Fitting a nanobody to Smed_3545

How can a binder cover exposed hydrophobic side chains while satisfying the charges and backbone groups around them, all of which would otherwise interact with water? That was the problem posed by this site on the UPF0102 protein Smed_3545 from Sinorhizobium medicae. Every structure and binding outcome described here was computed, and none was measured.

The target sequence was: MKAERSDDLKLKALKRGHLAEYRAALCLILKGYRIVAMRYRTRLGEIDIIARRGDLIACVEVKARRSFDDAIFAVSSTAQRRIRAASEVWLSRQGDFHRLSLRYDIVAVMPWRWPRHLTDAF

The starting nanobody was: EVQLLESGGGEVQPGGSLRLSCAASGFTLSDYLMSWYRQAPGKQREWVSIISSRGRTKYAESVKGRFTISRDNAKNTLYLQMSSLRAEDTAVYYCARTDDDYRAFGGISYYYWGQGTLVTVKP

Predicted structure:
């Protein structure tokens, strides 16, 4: 299937070299977020993107998949725990942590379509 | 127009069970990503569970194994079966429909919300 093979090649390209994360960051920037960190790593876990808008901190998991459903359901319970743990580490290092609210989001990156941002996803 | 009406909330003892219902009108429920959220007094709203148009389900870690999301397409109704209830499950529960607007910049997902139904788990 020509279209299916093209989607598969595009999806592989999105996953390689972190192109999906850059597309997700662009989506967030255009929605008024400031990117605070990319690939934030701790001993307890990793967050693909930390973005801020006002006092709101979006801890974003990026998934490159063929469909929105596939992306949403690709975020495992283990990933959720690790992202939450890493977010608490990040928050503890902020001087204004009392004012900040954490939210956990998914950005789905799909071949040939603009990313979709599901807020408050986990 | 799009309307969501939650029901089935009430008081229950720890370890008890409740079944919440969300009657949908103005759209076909099975065509959309549908979710349950909850908000405890003085806290931020938190995600509880989601069911996709294909029927795939996912749960917050805090409720996994205790809550079951389902739907009845013939009745156009979303359900949340809650069991082994705990004091920390006390909250107003909301059902939500997530829409896509591909015309919106960034492919924005947005929500239609019900008014909520209160669940109280007594100590």
């Amino acid at each position: 299937m020509k279209a299916e093979r093209s989607d598969d090649l595009k999806l592989k390209a999105l996953k390689r070299g972190h192109l999906a994360e850059y597309r997700a960051a662009l989506c967030l920037i255009l929605k008024g977020y400031r990117i605070v960190a990319m690939r934030y790593r701790t001993r307890l876990g990793e967050i693909d993107i930390i973005a801020r808008r006002g006092d709101l901190i979006a801890c974003v998991e990026v998934k490159a998949r063929r469909s929105f459903d596939d992306a949403i359901f690709a975020v495992s319970s283990t990933a959720q725990r690790r992202i939450r743990a890493a977010s608490e580490v990040w928050l503890s290092r902020q001087g204004d942590f009392h004012r900040l609210s954490l939210r956990y989001d998914i950005v789905a990156v799909m071949p040939w379509r603009w990313p979709r941002h599901l807020t408050d996803a986990f | 127009e799009v309307q969501l009406l939650e029901s089935g909330g009430g008081e229950v003892q720890p370890g008890g069970s409740l079944r919440l219902s969300c009657a949908a009108s103005g759209f076909t429920l099975s065509d959309y990503l549908m979710s349950w959220y909850r908000q405890a007094p003085g806290k931020q709203r938190e995600w509880v569970s989601i069911i996709s148009s294909r029927g795939r389900t996912k749960y917050a870690e805090s409720v996994k194994g205790r809550f079951t999301i389902s739907r009845d397409n013939a009745k156009n109704t979303l359900y949340l079966q809650m069991s082994s209830l705990r004091a920390e499950d006390t909250a107003v529960y909301y059902c939500a429909r997530t829409d896509d607007d591909y015309r919106a910049f960034g492919g924005i997902s947005y929500y239609y919300w019900g008014q909520g139904t209160l669940v109280t788990v007594k100590p």

Numbering runs sequentially along each chain, without an antibody scheme. Mutations were always in the binder, and each mutant was compared with the reference, meaning the best design up to that point. In the starting model, CDR2 lay against target Asp69, Asp70 and Phe73, the framework met target Asp120 to Phe122, and CDR3 reached target Leu30 and Arg116.

Ile50→Tyr, Thr98→Met and Gly107→Met together left predicted binding neither tighter nor looser. Tyr50 traded target Phe73 for Ile72, Leu118 and Ala121, hydrogen bonding to the Ala121 backbone. Where the old residues had made only glancing contact, Met98 lay against target Phe68 and Leu118, and Met107 against target Cys27 and Pro115 to His117. The pose shifted, however, and the added packing brought no net gain.

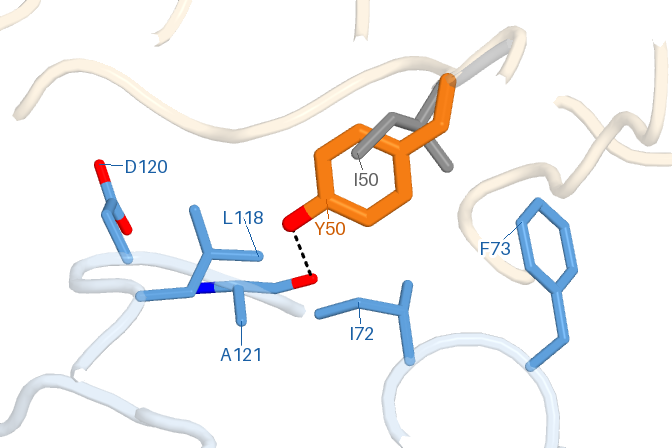
Ile50→Tyr is shown near target Ile72, Phe73 and Ala121, with the old side chain gray, the new one orange and target residues blue. Only one of the repeated predictions is pictured each time, with dashes for its possible hydrogen bonds; some don't hold up in repeat predictions, and the text doesn't count them.

With Ser52→Lys, Arg54→His and Arg56→Trp in place, predicted binding fell sharply. Ser52 had hydrogen bonded to target Asp69, and both arginines had formed salt bridges with target Asp70. Removing those partners from an acidic patch was a plausible cause, but the mutant could not be placed reliably, and no single mutation could be blamed.

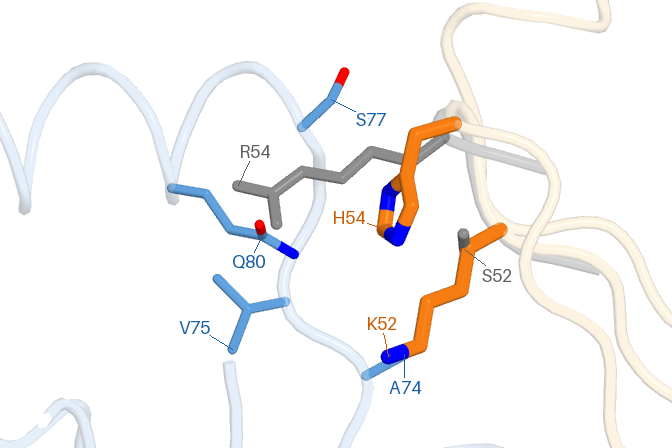
Arg54→His and Ser52→Lys are shown near target Ala74, Val75, Ser77 and Gln80, with the old binder overlaid on the new pose.

Lys58→Arg produced tighter predicted binding and became the reference. Like lysine, arginine rested on target Phe73 and hydrogen bonded to the Ile72 backbone, but it exchanged a backbone bond to target Val75 for one to Ala121. Its broad guanidinium group may have been better at bridging these separate stretches of chain. Binder Leu33 also gained contact with target Ile72.

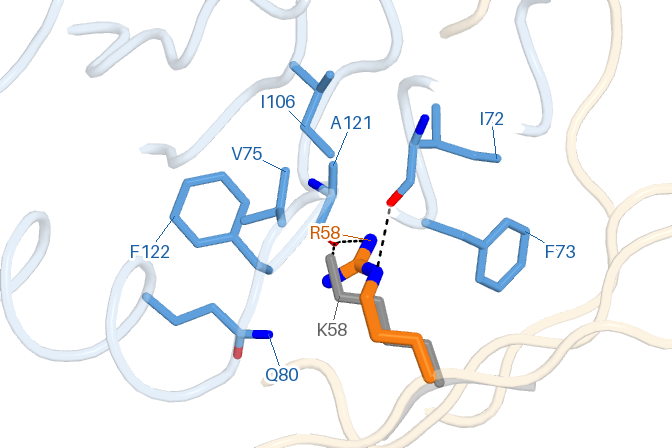
Lys58→Arg is shown with target Ile72, Phe73, Val75 and Ala121.

The prediction for Phe105→Leu placed it level with the reference. Leucine kept target Leu30 and swapped Lys31 for Trp114, suggesting that this patch did not require an aromatic ring. Binder Asp100 lost its salt bridge to target Arg116 but gained hydrogen bonds to Arg116 and His117.

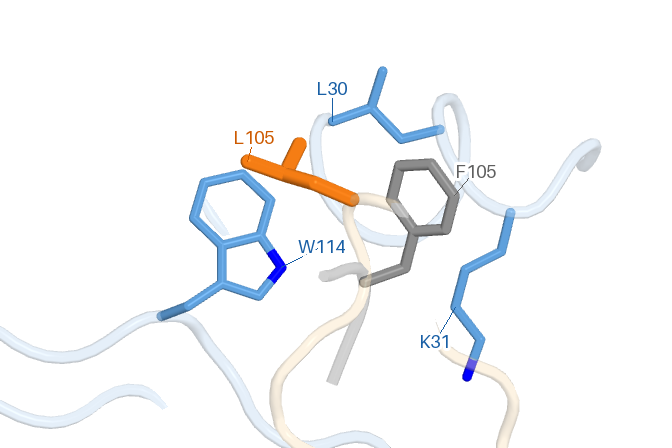
Phe105→Leu is shown with target Leu30, Lys31 and Trp114.

Arg56→Lys was predicted to make the binder neither tighter nor looser. Lysine gave up the salt bridge to target Asp69 while keeping the one to Asp70 and the packing against Phe73. Either long, positive side chain apparently served here.

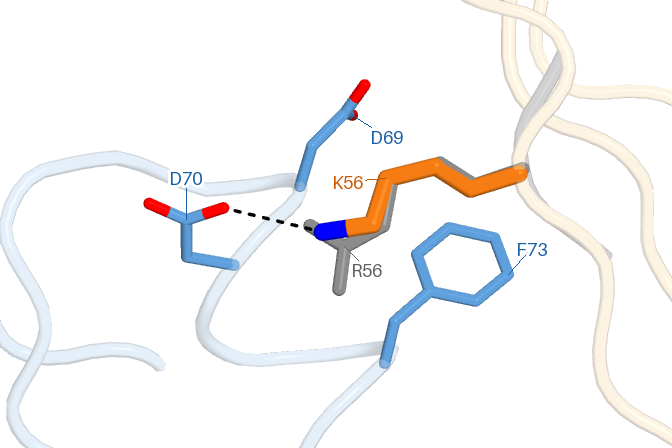
Arg56→Lys is shown with target Asp69, Asp70 and Phe73.

With Phe105→Gln, modelled binding fell slightly. Glutamine left target Leu30 and Lys31 for Arg113, and binder Arg58 lost its bond to the target Ile72 backbone. A polar amide probably suited the Leu30 patch less well than phenylalanine or leucine did.

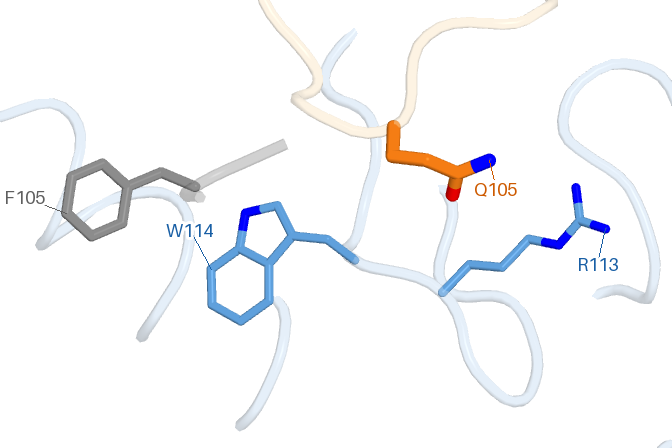
Phe105→Gln is shown near target Arg113 and Trp114, with the old binder overlaid on the new pose.

Ser53→Asp, Asp100→Glu and Phe105→Leu produced slightly tighter computed binding, and all three were carried forward. Glu100 kept the salt bridge to target Arg116 and added packing against it, while Leu105 held target Leu30. Binder Ser109 gained backbone pairing with target His117. Asp53, replacing a serine with no stable contact, sat near the like charge of target Asp69, normally a liability. The gain could be credited only to the set.

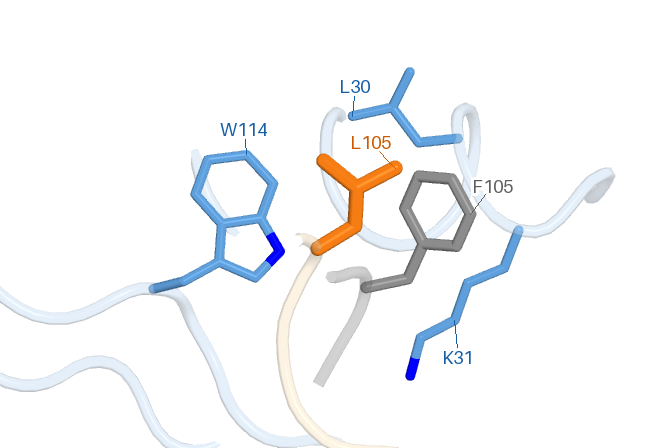
Phe105→Leu is shown beside target Leu30, Lys31 and Trp114.

Modelling put Tyr102→Glu, Gly106→Trp and Ile108→Gln level with the new reference. Trp106 spread over target Leu30, Lys31 and Trp114, Gln108 replaced packing against target Lys31 with a hydrogen bond, and Glu102 only grazed target Arg116. Hydrogen bonds lost by binder Gly107 and Ser109 may have offset these additions.

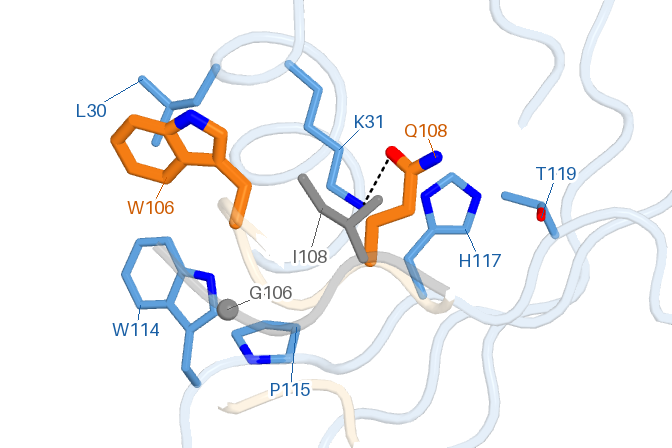
Gly106→Trp and Ile108→Gln are shown with target Leu30, Lys31, Trp114 and Thr119.

Ile50→Tyr, Arg58→Ala and Tyr102→Glu made for a looser binder in the prediction. Alanine still touched target Phe73 but could not supply arginine's bonds to the Ile72 and Ala121 backbones. Binder Tyr37 and Trp47 also lost packing against target Asp120 and Ala121. Tyr50 bonded to target Ala121 and Glu102 paired with target Arg116, without making up the difference. Losing Arg58 was the likeliest cause, though it was not tested alone.

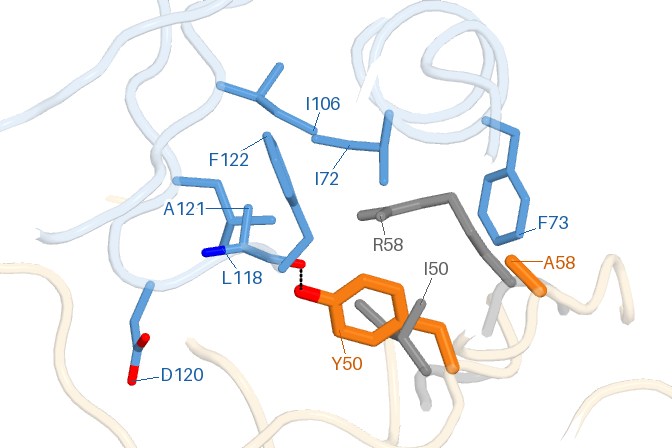
Arg58→Ala and Ile50→Tyr are shown with target Ile72, Phe73, Asp120 and Ala121.

With Arg54→Ser and Tyr110→Trp in place, predicted binding probably fell. Ser54 hydrogen bonded to target Asp69, where arginine had packed. Trp110, unlike the tyrosine, engaged target Leu118 and the Thr119 backbone, but binder Ser109 lost those same contacts and its backbone pairing with target His117. The indole may simply have displaced its neighbour.

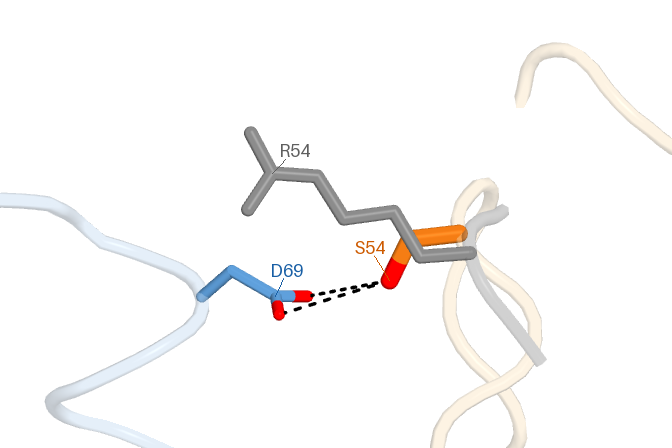
Arg54→Ser is shown with target Asp69.

Arg54→Tyr produced far looser predicted binding. Arginine had lain against target Asp69, whereas the tyrosine mutant had no dependable pose from which to read contacts. A flexible, positive side chain seemed to suit this acidic patch, consistent with the earlier mutants carrying histidine or serine here.

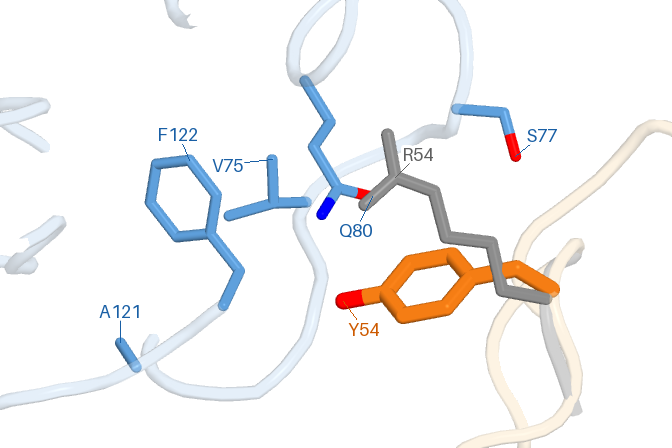
Arg54→Tyr is shown near target Val75, Ser77, Gln80 and Phe122, with the old binder overlaid on the new pose.

The calculation placed Ser109→Tyr below the reference. Serine had paired backbone to backbone with target His117 and hydrogen bonded to Thr119. Tyrosine lay along target Arg116 to Thr119 and made hydrogen bonds of its own, but that pairing disappeared, as did the bond from binder Gly107 to target Lys31. The ring may have fitted poorly in the loop as it then stood.

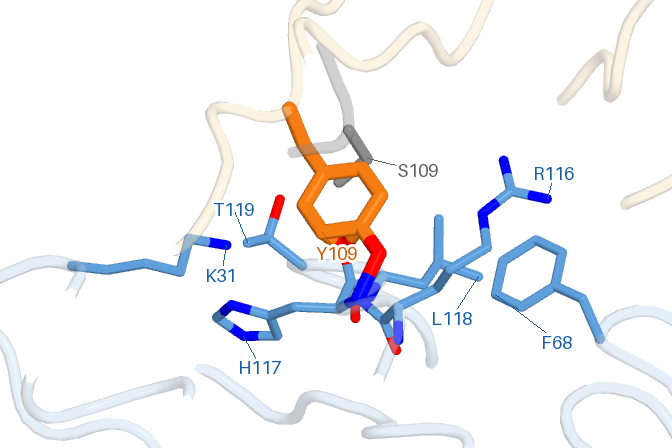
Ser109→Tyr is shown with target Lys31, Phe68 and Arg116 to Thr119.

Tyr102→Trp left the expected affinity about where it was. Neither ring held a lasting contact with the target, so the larger one presumably had little to act on.

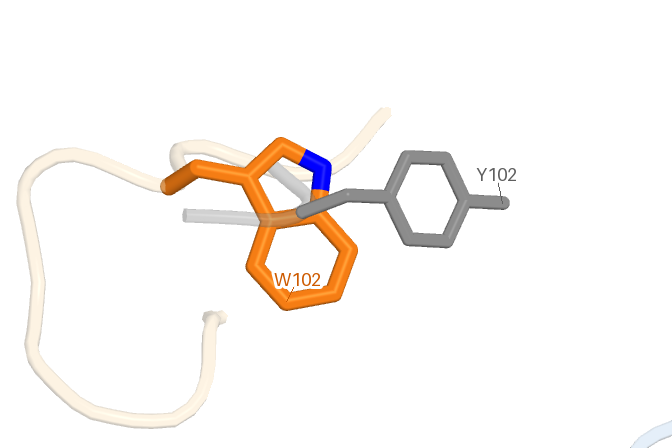
Tyr102→Trp is shown with the old binder overlaid on the new pose and no target residue close enough to draw.

With Thr98→Ala and Ser109→Tyr together, predicted binding rose slightly, and this mutant became the reference. Threonine had only brushed target Leu118, and alanine made no stable contact. Tyr109 gave up serine's hydrogen bonds and simply leaned on target Thr119. Since the tyrosine alone had been unfavorable, Ala98 made the difference in this pairing, perhaps by letting CDR3 settle differently. The contacts themselves did not explain the gain.

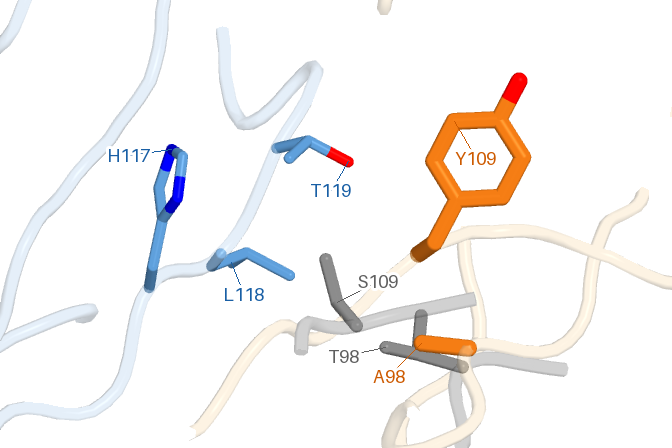
Ser109→Tyr and Thr98→Ala are shown with target His117, Leu118 and Thr119.

Asp99→Thr and Tyr110→Trp produced computed binding equivalent to that reference. Position 99 had no consistent partner before or after. Trp110 again reached target Leu118 and the Thr119 backbone, which tyrosine had scarcely touched, without evident benefit.

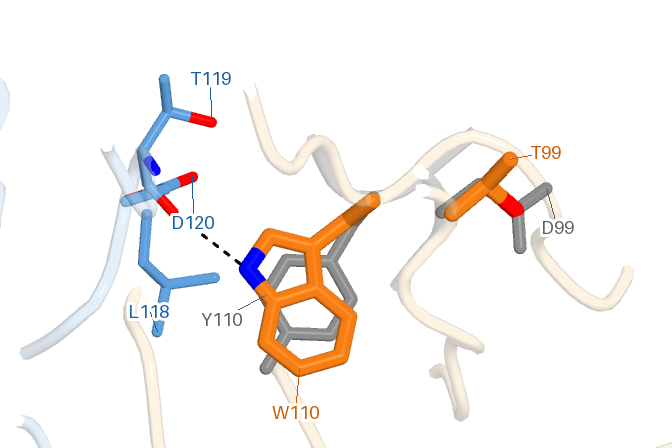
Tyr110→Trp and Asp99→Thr are shown with target Leu118, Thr119 and Asp120.

The reversion Glu100→Asp came out level with the reference in the prediction. Both acids formed the salt bridge to target Arg116, so side-chain length seemed to matter little.

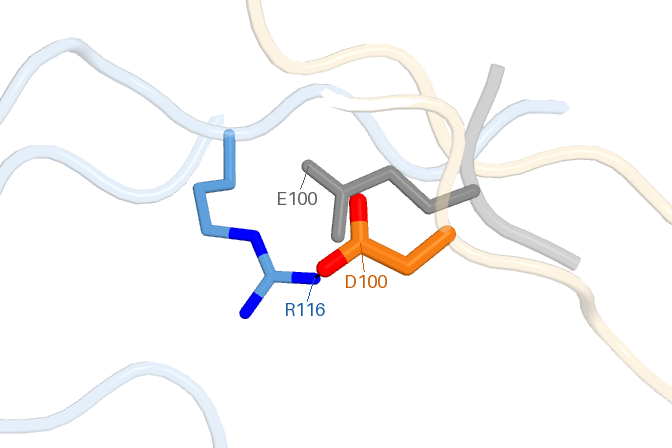
Glu100→Asp is shown with target Arg116.

Gly106→Trp was predicted to make the binder looser. In this reference, Gly106 paired with the backbone of target His117. Tryptophan lost that bond and lay against target Lys31, while binder Leu105 came off target Leu30. Trp106 had been tolerated in an earlier combination, possibly because the glycine then had no such pairing to lose.

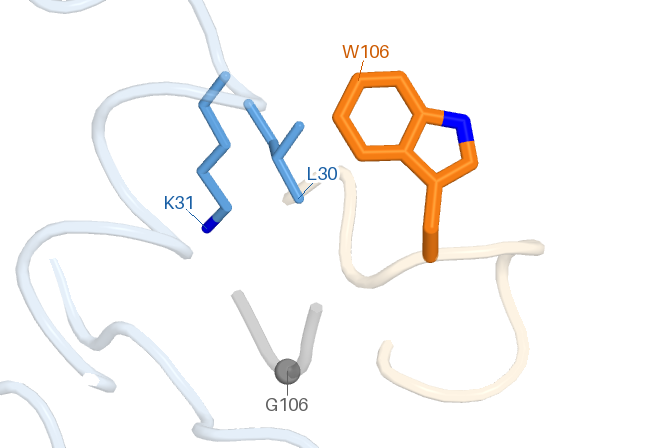
Gly106→Trp is shown near target Leu30 and Lys31, with the old binder overlaid on the new pose.

The best design overall therefore carried Ser53→Asp, Lys58→Arg, Thr98→Ala, Asp100→Glu, Phe105→Leu and Ser109→Tyr. Its predicted binding was far better than that of the starting nanobody, with moderate confidence in the modelled interface.

Its sequence was: EVQLLESGGGEVQPGGSLRLSCAASGFTLSDYLMSWYRQAPGKQREWVSIISDRGRTRYAESVKGRFTISRDNAKNTLYLQMSSLRAEDTAVYYCARADEDYRALGGIYYYYWGQGTLVTVKP

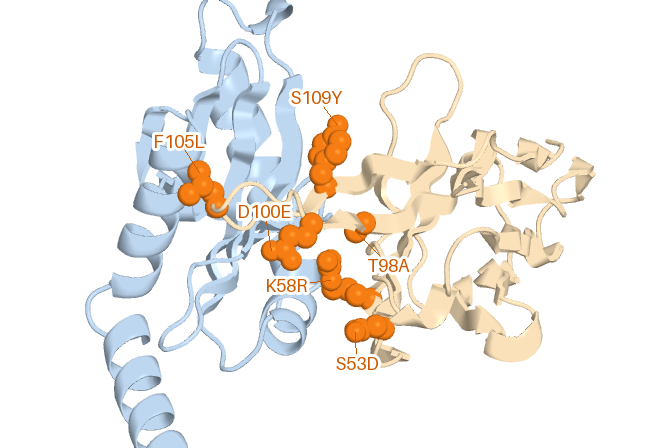
The whole final complex is shown with the target pale blue, the binder pale orange and the side chains that differ from the start as orange spheres.

The predictions favored a binder that met target Asp69, Asp70 and Phe73 with long, positive side chains: arginine at 54, and arginine or lysine at 56. Arginine at 58, bridging the target Ile72 and Ala121 backbones, gave the clearest single gain. Framework Tyr37, Trp47 and Glu61 were never varied, but covered target Asp120 to Phe122 and paired with target Arg81.

In CDR3, the favored designs had either acid at 100 facing target Arg116, a hydrophobic residue at 105 against target Leu30, and backbone pairing with the target strand around His117, ultimately through binder Gly106 and Ile108. Tyrosine at 109 was favored only alongside alanine at 98. The predictions argued against aromatic replacement of Arg54, combinations that stripped Arg56 or Arg58 of their charge, glutamine at 105, and bulk that added packing at the expense of backbone pairing.